Side-chain preferences of a minibinder against a bacterial YncE family protein

The site on this bacterial YncE family protein poses a mixed chemical problem. Its strands present backbone groups that need hydrogen-bond partners, while nonpolar side chains lie close to acidic and basic ones. A 65-residue minibinder has to complement all of these on one surface. All structures and binding effects described here are computed, and none has been tested by experiment.

Target sequence: MYAQSLFKIDIDAGTSELVMNTTLRPRHLNVTEDGKTLYMTVSSANTIYKIDTETDEIVDEVSPGLEPRSVTLSPDETALYVVNYNEATVSKIRTSDMTVIQKVNVDADPIGIDYDPVTNTVWVACYNGAIYVFDDQSTPL

Starting binder sequence: PLFPKRLAEFIPLKSEKNPDVFERVVIAFRDKNGHYVTHNVKLPPSIKTDEEVIQFAYDYVRARQ

This is the structural model for those sequences.
């Protein structure tokens, strides 16, 4: 069984803590600037979890597509963008209610995603070396 | 006044081809500018155990805060 876990470290104390142990495969995470919210993709569950970092509890979730992997958060933290590896798509998710508001096709095996806040573009890297660039301002909410 | 408590969150990633092998770690932490960032870091092949991954993540963050 391929179990991966979410950990947290207190850098000053030099201690670590297991936050969550699961038989599912977490693949990526982002934390909000205030440190209070963590978003984690779990590829084998086809889910993104929204986690309260003060309680370490899951407070919301969304099914963005098949085998979500890399995820990035918009600079204003109102949207997540996730690659769905097993369906060759990218989902845009509204964070306030964890709702998929757009899904677009990319090439096979998307593995990386990042938001460029200077150009307001979303960059998707595919395993075959292809790079897709989406203008976020052209995506209606 | 003291700086806020320095926390980092991470997930170890095992190889899909060889599930006994740690391949990467995904680490979220505050950088030197105080922003939360996420890095996906390839692990050296010498890292074999959970404790070694945890130590790697700690060292990685400490060098960058």
């Amino acid at each position: 069984m391929y179990a991966q876990s979410l950990f947290k470290i207190d850098i000053d104390a030099g201690t670590s803590e297991l936050v969550m142990n699961t038989t599912l495969r977490p693949r990526h995470l982002n934390v909000t600037e205030d440190g209070k919210t963590l978003y984690m993709t779990v590829s084998s569950a086809n889910t993104i979890y929204k986690i309260d970092t003060e309680t370490d509890e899951i407070v919301d979730e969304v099914s963005p597509g098949l085998e979500p992997r890399s995820v990035t958060l918009s600079p204003d933290e109102t949207a997540l963008y996730v690659v769905n590896y097993n369906e060759a798509t990218v989902s845009k998710i509204r964070t306030s209610d964890m709702t998929v508001i757009q899904k677009v096709n990319v090439d096979a095996d998307p593995i990386g995603i990042d938001y460029d806040p200077v150009t307001n573009t979303v960059w998707v890297a595919c395993y075959n070396g292809a790079i897709y660039v989406f203008d976020d301002q052209s995506t209606p909410l | 006044p003291l700086f806020p408590k320095r926390l980092a969150e991470f997930i170890p990633l095992k190889s899909e081809k060889n599930p006994d092998v740690f391949e990467r770690v995904v680490i979220a932490f505050r950088d030197k500018n105080g922003h939360y960032v996420t890095h996906n870091v390839k692990l050296p092949p010498s890292i074999k155990t959970d404790e070694e991954v945890i130590q790697f993540a700690y060292d990685y963050v400490r060098a960058r805060q």

In the starting model, binder strand 1 pairs with the target backbone at Phe7 and Ile9. Binder strands 2 and 3 meet the target stretch from His28 to Gly35, and helix 1 lies against target Phe7, Ile9 and Ile11. Each candidate carries one mutation of the running best, initially the starting design.

In terms of predicted binding, H35Y is a large step backward from the running best. Binder His35, on strand 3, hydrogen bonds to target Glu33, whereas the tyrosine only grazes that residue. Contacts also shift along strand 1, with both gains and losses. The longer phenol probably cannot place its donor where the imidazole does.

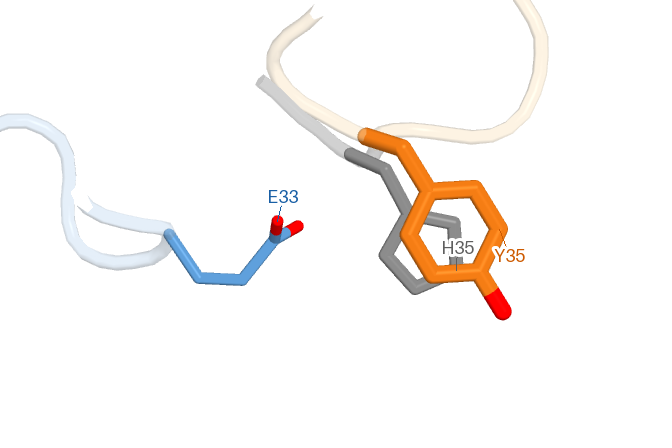
H35Y beside target Glu33, with the old side chain in gray, the new one in orange and target residues in blue. The close-ups each come from a single predicted structure, whose polar contacts are dashed; the discussion ignores those that don't recur across predictions.

Modeled binding after R6P is on par with that of the running best, and the mutation is not kept. Binder Arg6, in the loop before strand 1, forms a salt bridge with target Asp12 and a backbone hydrogen bond with target Ile11. Proline gives up the salt bridge but retains the backbone bond and contact with Asp12. The charge pair appears dispensable, although new contacts near the target's N-terminus may offset its loss.

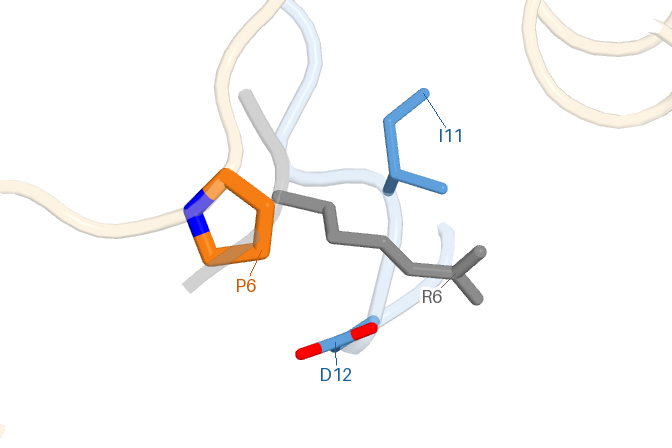
R6P with target Ile11 and Asp12.

The G34I candidate has a predicted affinity far below that of the running best. Binder Gly34, on strand 3, has only marginal contact with target Glu33, and the isoleucine variant cannot be placed reliably on the target. So faint a contact does not explain the result. Glycine may allow a backbone conformation that a β-branched residue resists.

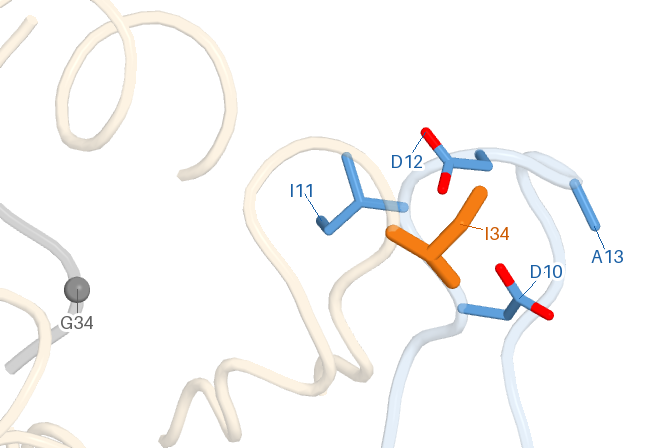
G34I overlaid on the earlier design's pose, with target Asp10, Ile11, Asp12 and Ala13.

With F10A, the binder is predicted to bind more tightly, and this candidate becomes the running best. Binder Phe10, on strand 1, rests against target Phe7 and Ile9 and forms a backbone hydrogen bond with Phe7. Alanine keeps only the backbone bond. Nearby, binder Leu7 gains contact with target Lys8, and binder Glu9 with Lys8 and Leu29, while binder Ile11 loses contact with Leu6. Removing the ring plausibly lets the strand settle better against the target.

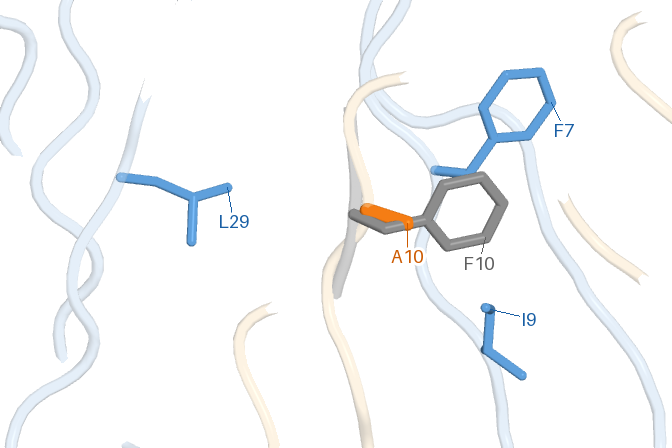
F10A with target Phe7, Ile9 and Leu29.

If the binder carries V26Q, it is expected to bind much less strongly than the running best. Binder Val26, on strand 2, leans against target His28, and with glutamine the modeled binding mode becomes uncertain. A compact, nonpolar residue that favors strands probably suits this spot better than a flexible amide.

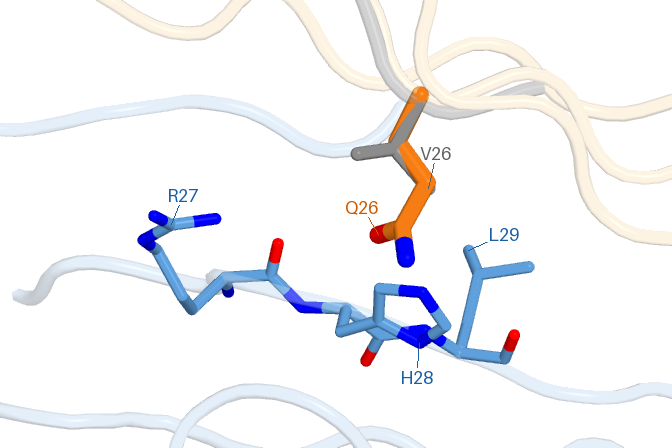
V26Q overlaid on the earlier design's pose, with target Arg27, His28 and Leu29.

Introduced into the binder, R30K gives a computed affinity that is severely compromised. Binder Arg30, on strand 2, hydrogen bonds to the backbone of target Glu33. Lysine preserves the charge, yet no dependable complex emerges. This suggests that the reach or hydrogen-bonding geometry of the guanidinium group is what matters.

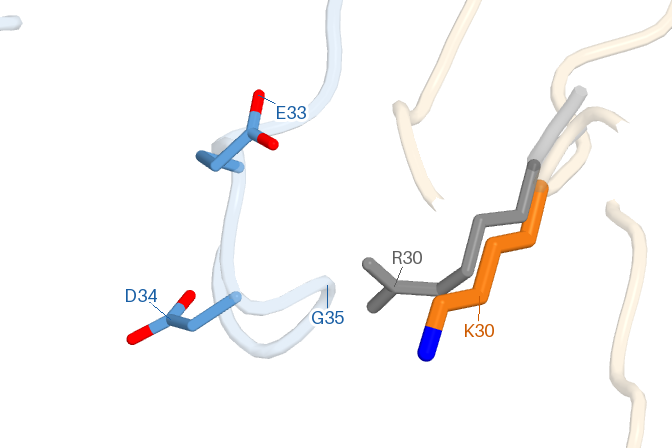
R30K with target Glu33, Asp34 and Gly35.

For predicted binding, V26P is a major setback from the running best. The contact of binder Val26 with target His28 again gives way to an uncertain placement. Proline is nonpolar, but it lacks a backbone NH and tends to disrupt strands. Together with the glutamine result, this points to a need for both a fitting side chain and a regular strand 2.

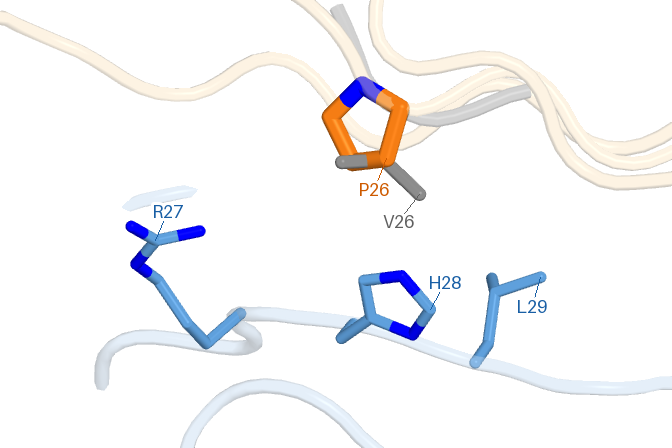
V26P overlaid on the earlier design's pose, with target Arg27, His28 and Leu29.

Predicted binding after I54L is worse than that of the running best. At this helix 1 position, both isomers touch target Phe7 and Ile9. Elsewhere, binder Lys14 loses its hydrogen bonds to target Ala3 and Gln4, and binder Glu16 is no longer close to the like-charged target Glu67. The local contacts do not explain the decline, though the altered branching may slightly reposition the binder.

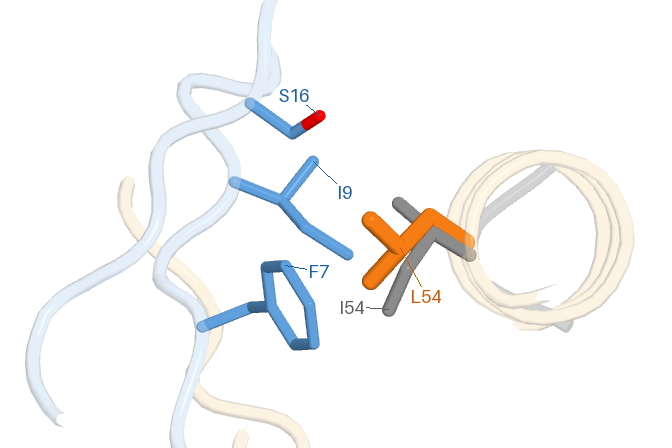
I54L with target Phe7, Ile9 and Ser16.

The P12S candidate matches the running best in computed affinity and is not carried forward. Binder Pro12, on strand 1, sits against target Phe7. Serine trades that contact for hydrogen bonds to target Gln4 and Ser5, including backbone pairing with Ser5. Surrounding contacts rearrange, and binder Ile11 loses touch with target Met40. The polar gains appear to balance the lost packing.

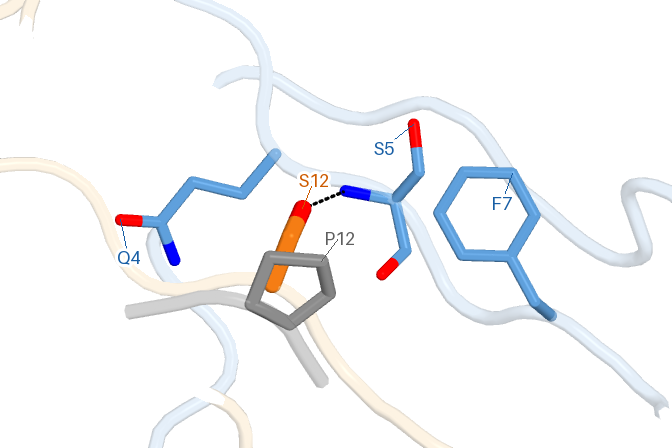
P12S with target Gln4, Ser5 and Phe7.

With I11R, the binder appears in the model to bind far less tightly than the running best. Binder Ile11, on strand 1, nestles among target Pro26, Arg27, His28, Leu29 and Met40. The arginine variant finds no well-defined position on the target. A long, charged side chain is probably costly to bury in this largely nonpolar pocket.

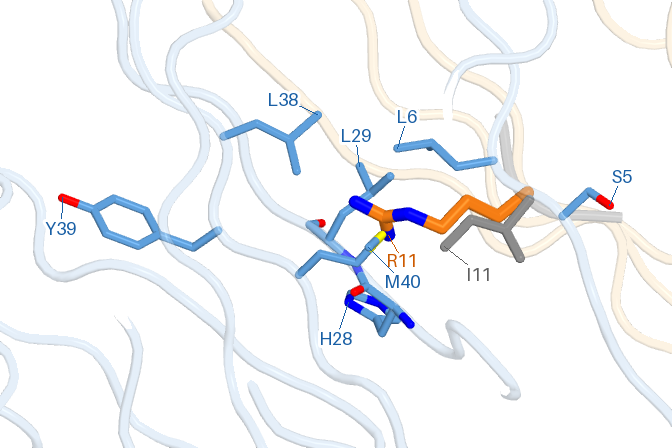
I11R overlaid on the earlier design's pose, with target Ser5, Leu6, His28, Leu29, Leu38, Tyr39 and Met40.

A binder bearing T38S is expected to bind much less strongly than the running best. Binder Thr38, on strand 3, contacts target His28 and Leu29 and hydrogen bonds to Asn30 and the Leu29 backbone. Serine retains the hydroxyl, but the complex is no longer modeled with certainty. The methyl group likely supplies packing and helps orient the hydroxyl.

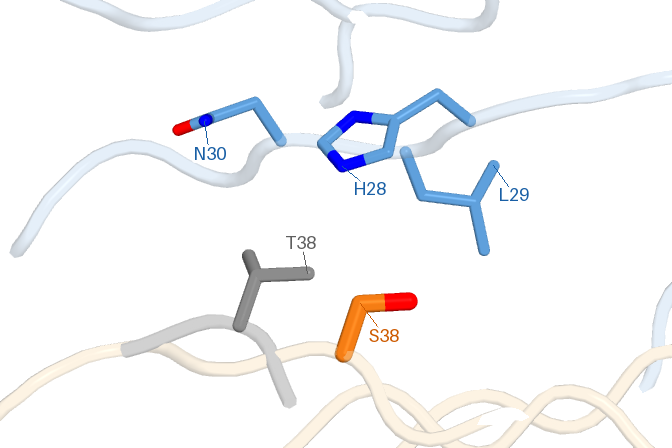
T38S with target His28, Leu29 and Asn30.

Placed in the binder, I11Y gives a predicted affinity that is sharply reduced. The fit of binder Ile11 in the pocket around target Leu29 and Met40 has no reliable counterpart with tyrosine. Arginine and tyrosine are both larger than isoleucine and both end in polar groups, so the pocket seems to prefer a modest aliphatic residue.

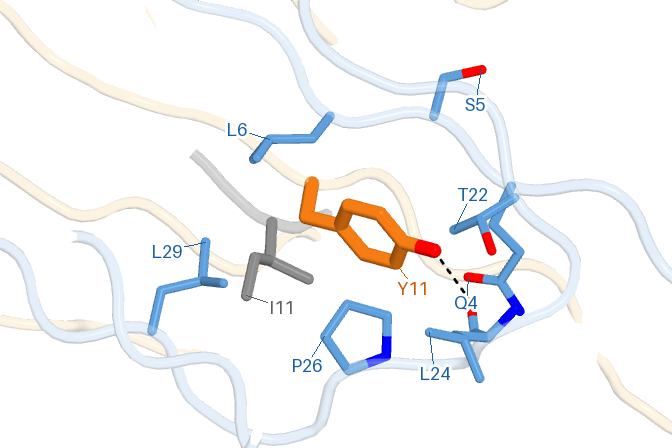
I11Y with target Gln4, Ser5, Leu6, Thr22, Leu24, Pro26 and Leu29.

In terms of computed binding, T38V falls well behind the running best. Valine mimics the shape of binder Thr38 but cannot make its side-chain hydrogen bonds near target Leu29 and Asn30, and the binder's placement becomes doubtful. Since serine also fares poorly, the position appears to need both the hydroxyl and the methyl group.

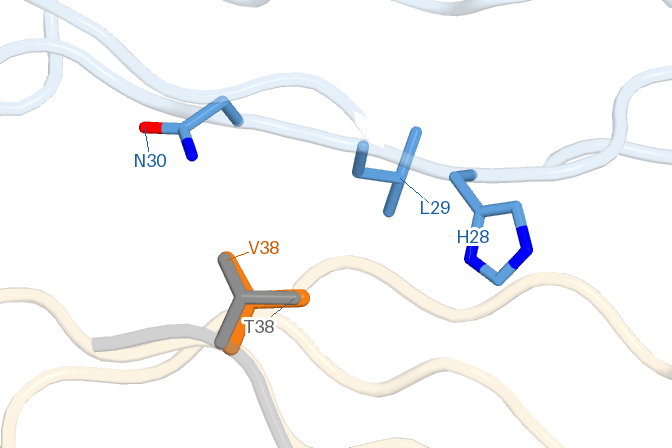
T38V with target His28, Leu29 and Asn30.

Predicted binding after E9W is better than that of the running best, and the mutation is kept alongside F10A. Binder Glu9, on strand 1, lies against target Lys8, Leu29 and Leu38. Tryptophan retains Lys8 and Leu38, releases Leu29, and reaches Leu6, Val31 and Thr53. Binder Lys14 also loses a hydrogen bond to target Ala3. The broad indole probably covers this mostly nonpolar patch better than a carboxylate, which forms no salt bridge here.

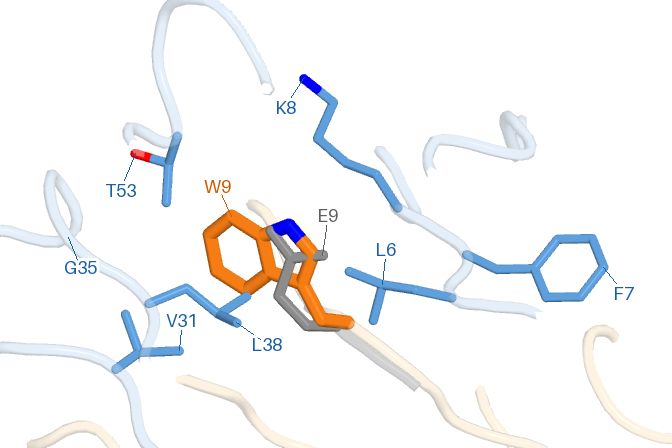
E9W with target Leu6, Phe7, Lys8, Val31, Gly35, Leu38 and Thr53.

The E16Y candidate has a modeled affinity about equal to that of the running best, which stays unchanged. Binder Glu16, in the loop after strand 1, forms salt bridges with target Arg27 and Arg69, whereas tyrosine makes no persistent target contact. These charge pairs may contribute little net energy because water competes for them.

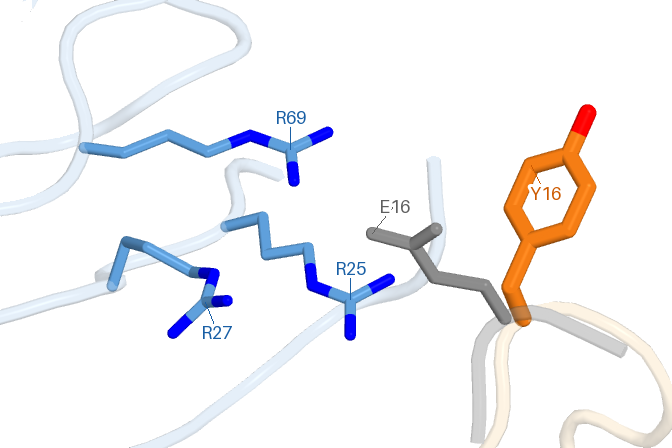
E16Y with target Arg25, Arg27 and Arg69.

With K14L, the binder is predicted to bind about as tightly as the running best, and the mutation is not adopted. Binder Lys14, on strand 1, only brushes target Tyr2, while leucine rests against target Gln4. Exchanging one peripheral contact for another seems to matter little.

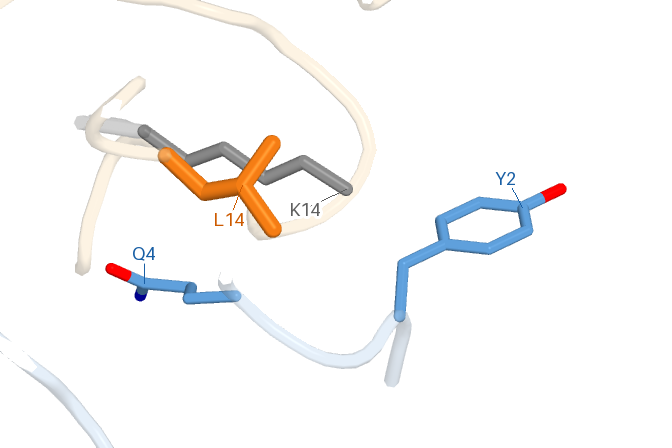
K14L with target Tyr2 and Gln4.

The best design overall is E9W/F10A. Its predicted binding is far better than that of the starting design, and its interface is modeled with confidence.

Final binder sequence: PLFPKRLAWAIPLKSEKNPDVFERVVIAFRDKNGHYVTHNVKLPPSIKTDEEVIQFAYDYVRARQ

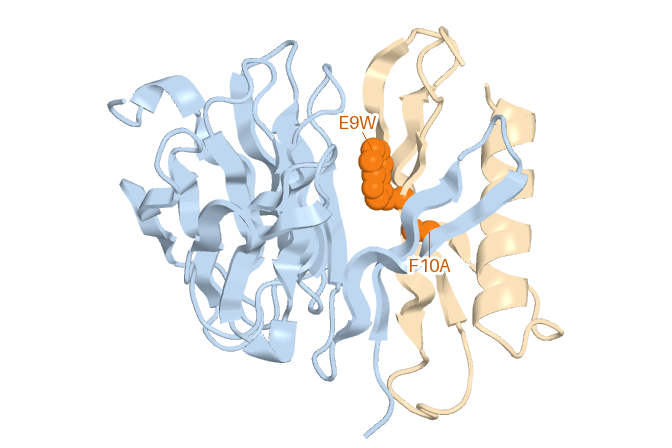
The whole final complex, with the target in pale blue, the binder in pale orange and the side chains that differ from the start as orange spheres.

For this target, the predictions favor a binder strand that pairs with the backbone of target Phe7 and Ile9 and carries well-sized nonpolar side chains. Binder position 9 suits a large aromatic over target Leu6, Val31 and Leu38, position 10 a small residue, and position 11 an isoleucine in the pocket by target Leu29 and Met40. On the other binder strands, the predictions favor Val26 against target His28, Thr38 bonded to the target Leu29 backbone, Arg30 and His35 engaging target Glu33, and glycine at position 34. In the helix, isoleucine is preferred to leucine at position 54.

Binder positions 6, 12, 14 and 16 tolerate the substitutions tried, even where salt bridges are lost. The changes to avoid are large polar residues at position 11, glutamine or proline at 26, bulk at 34, and seemingly conservative replacements at 30, 35 and 38, where predicted binding appears to depend on precise hydrogen-bond geometry.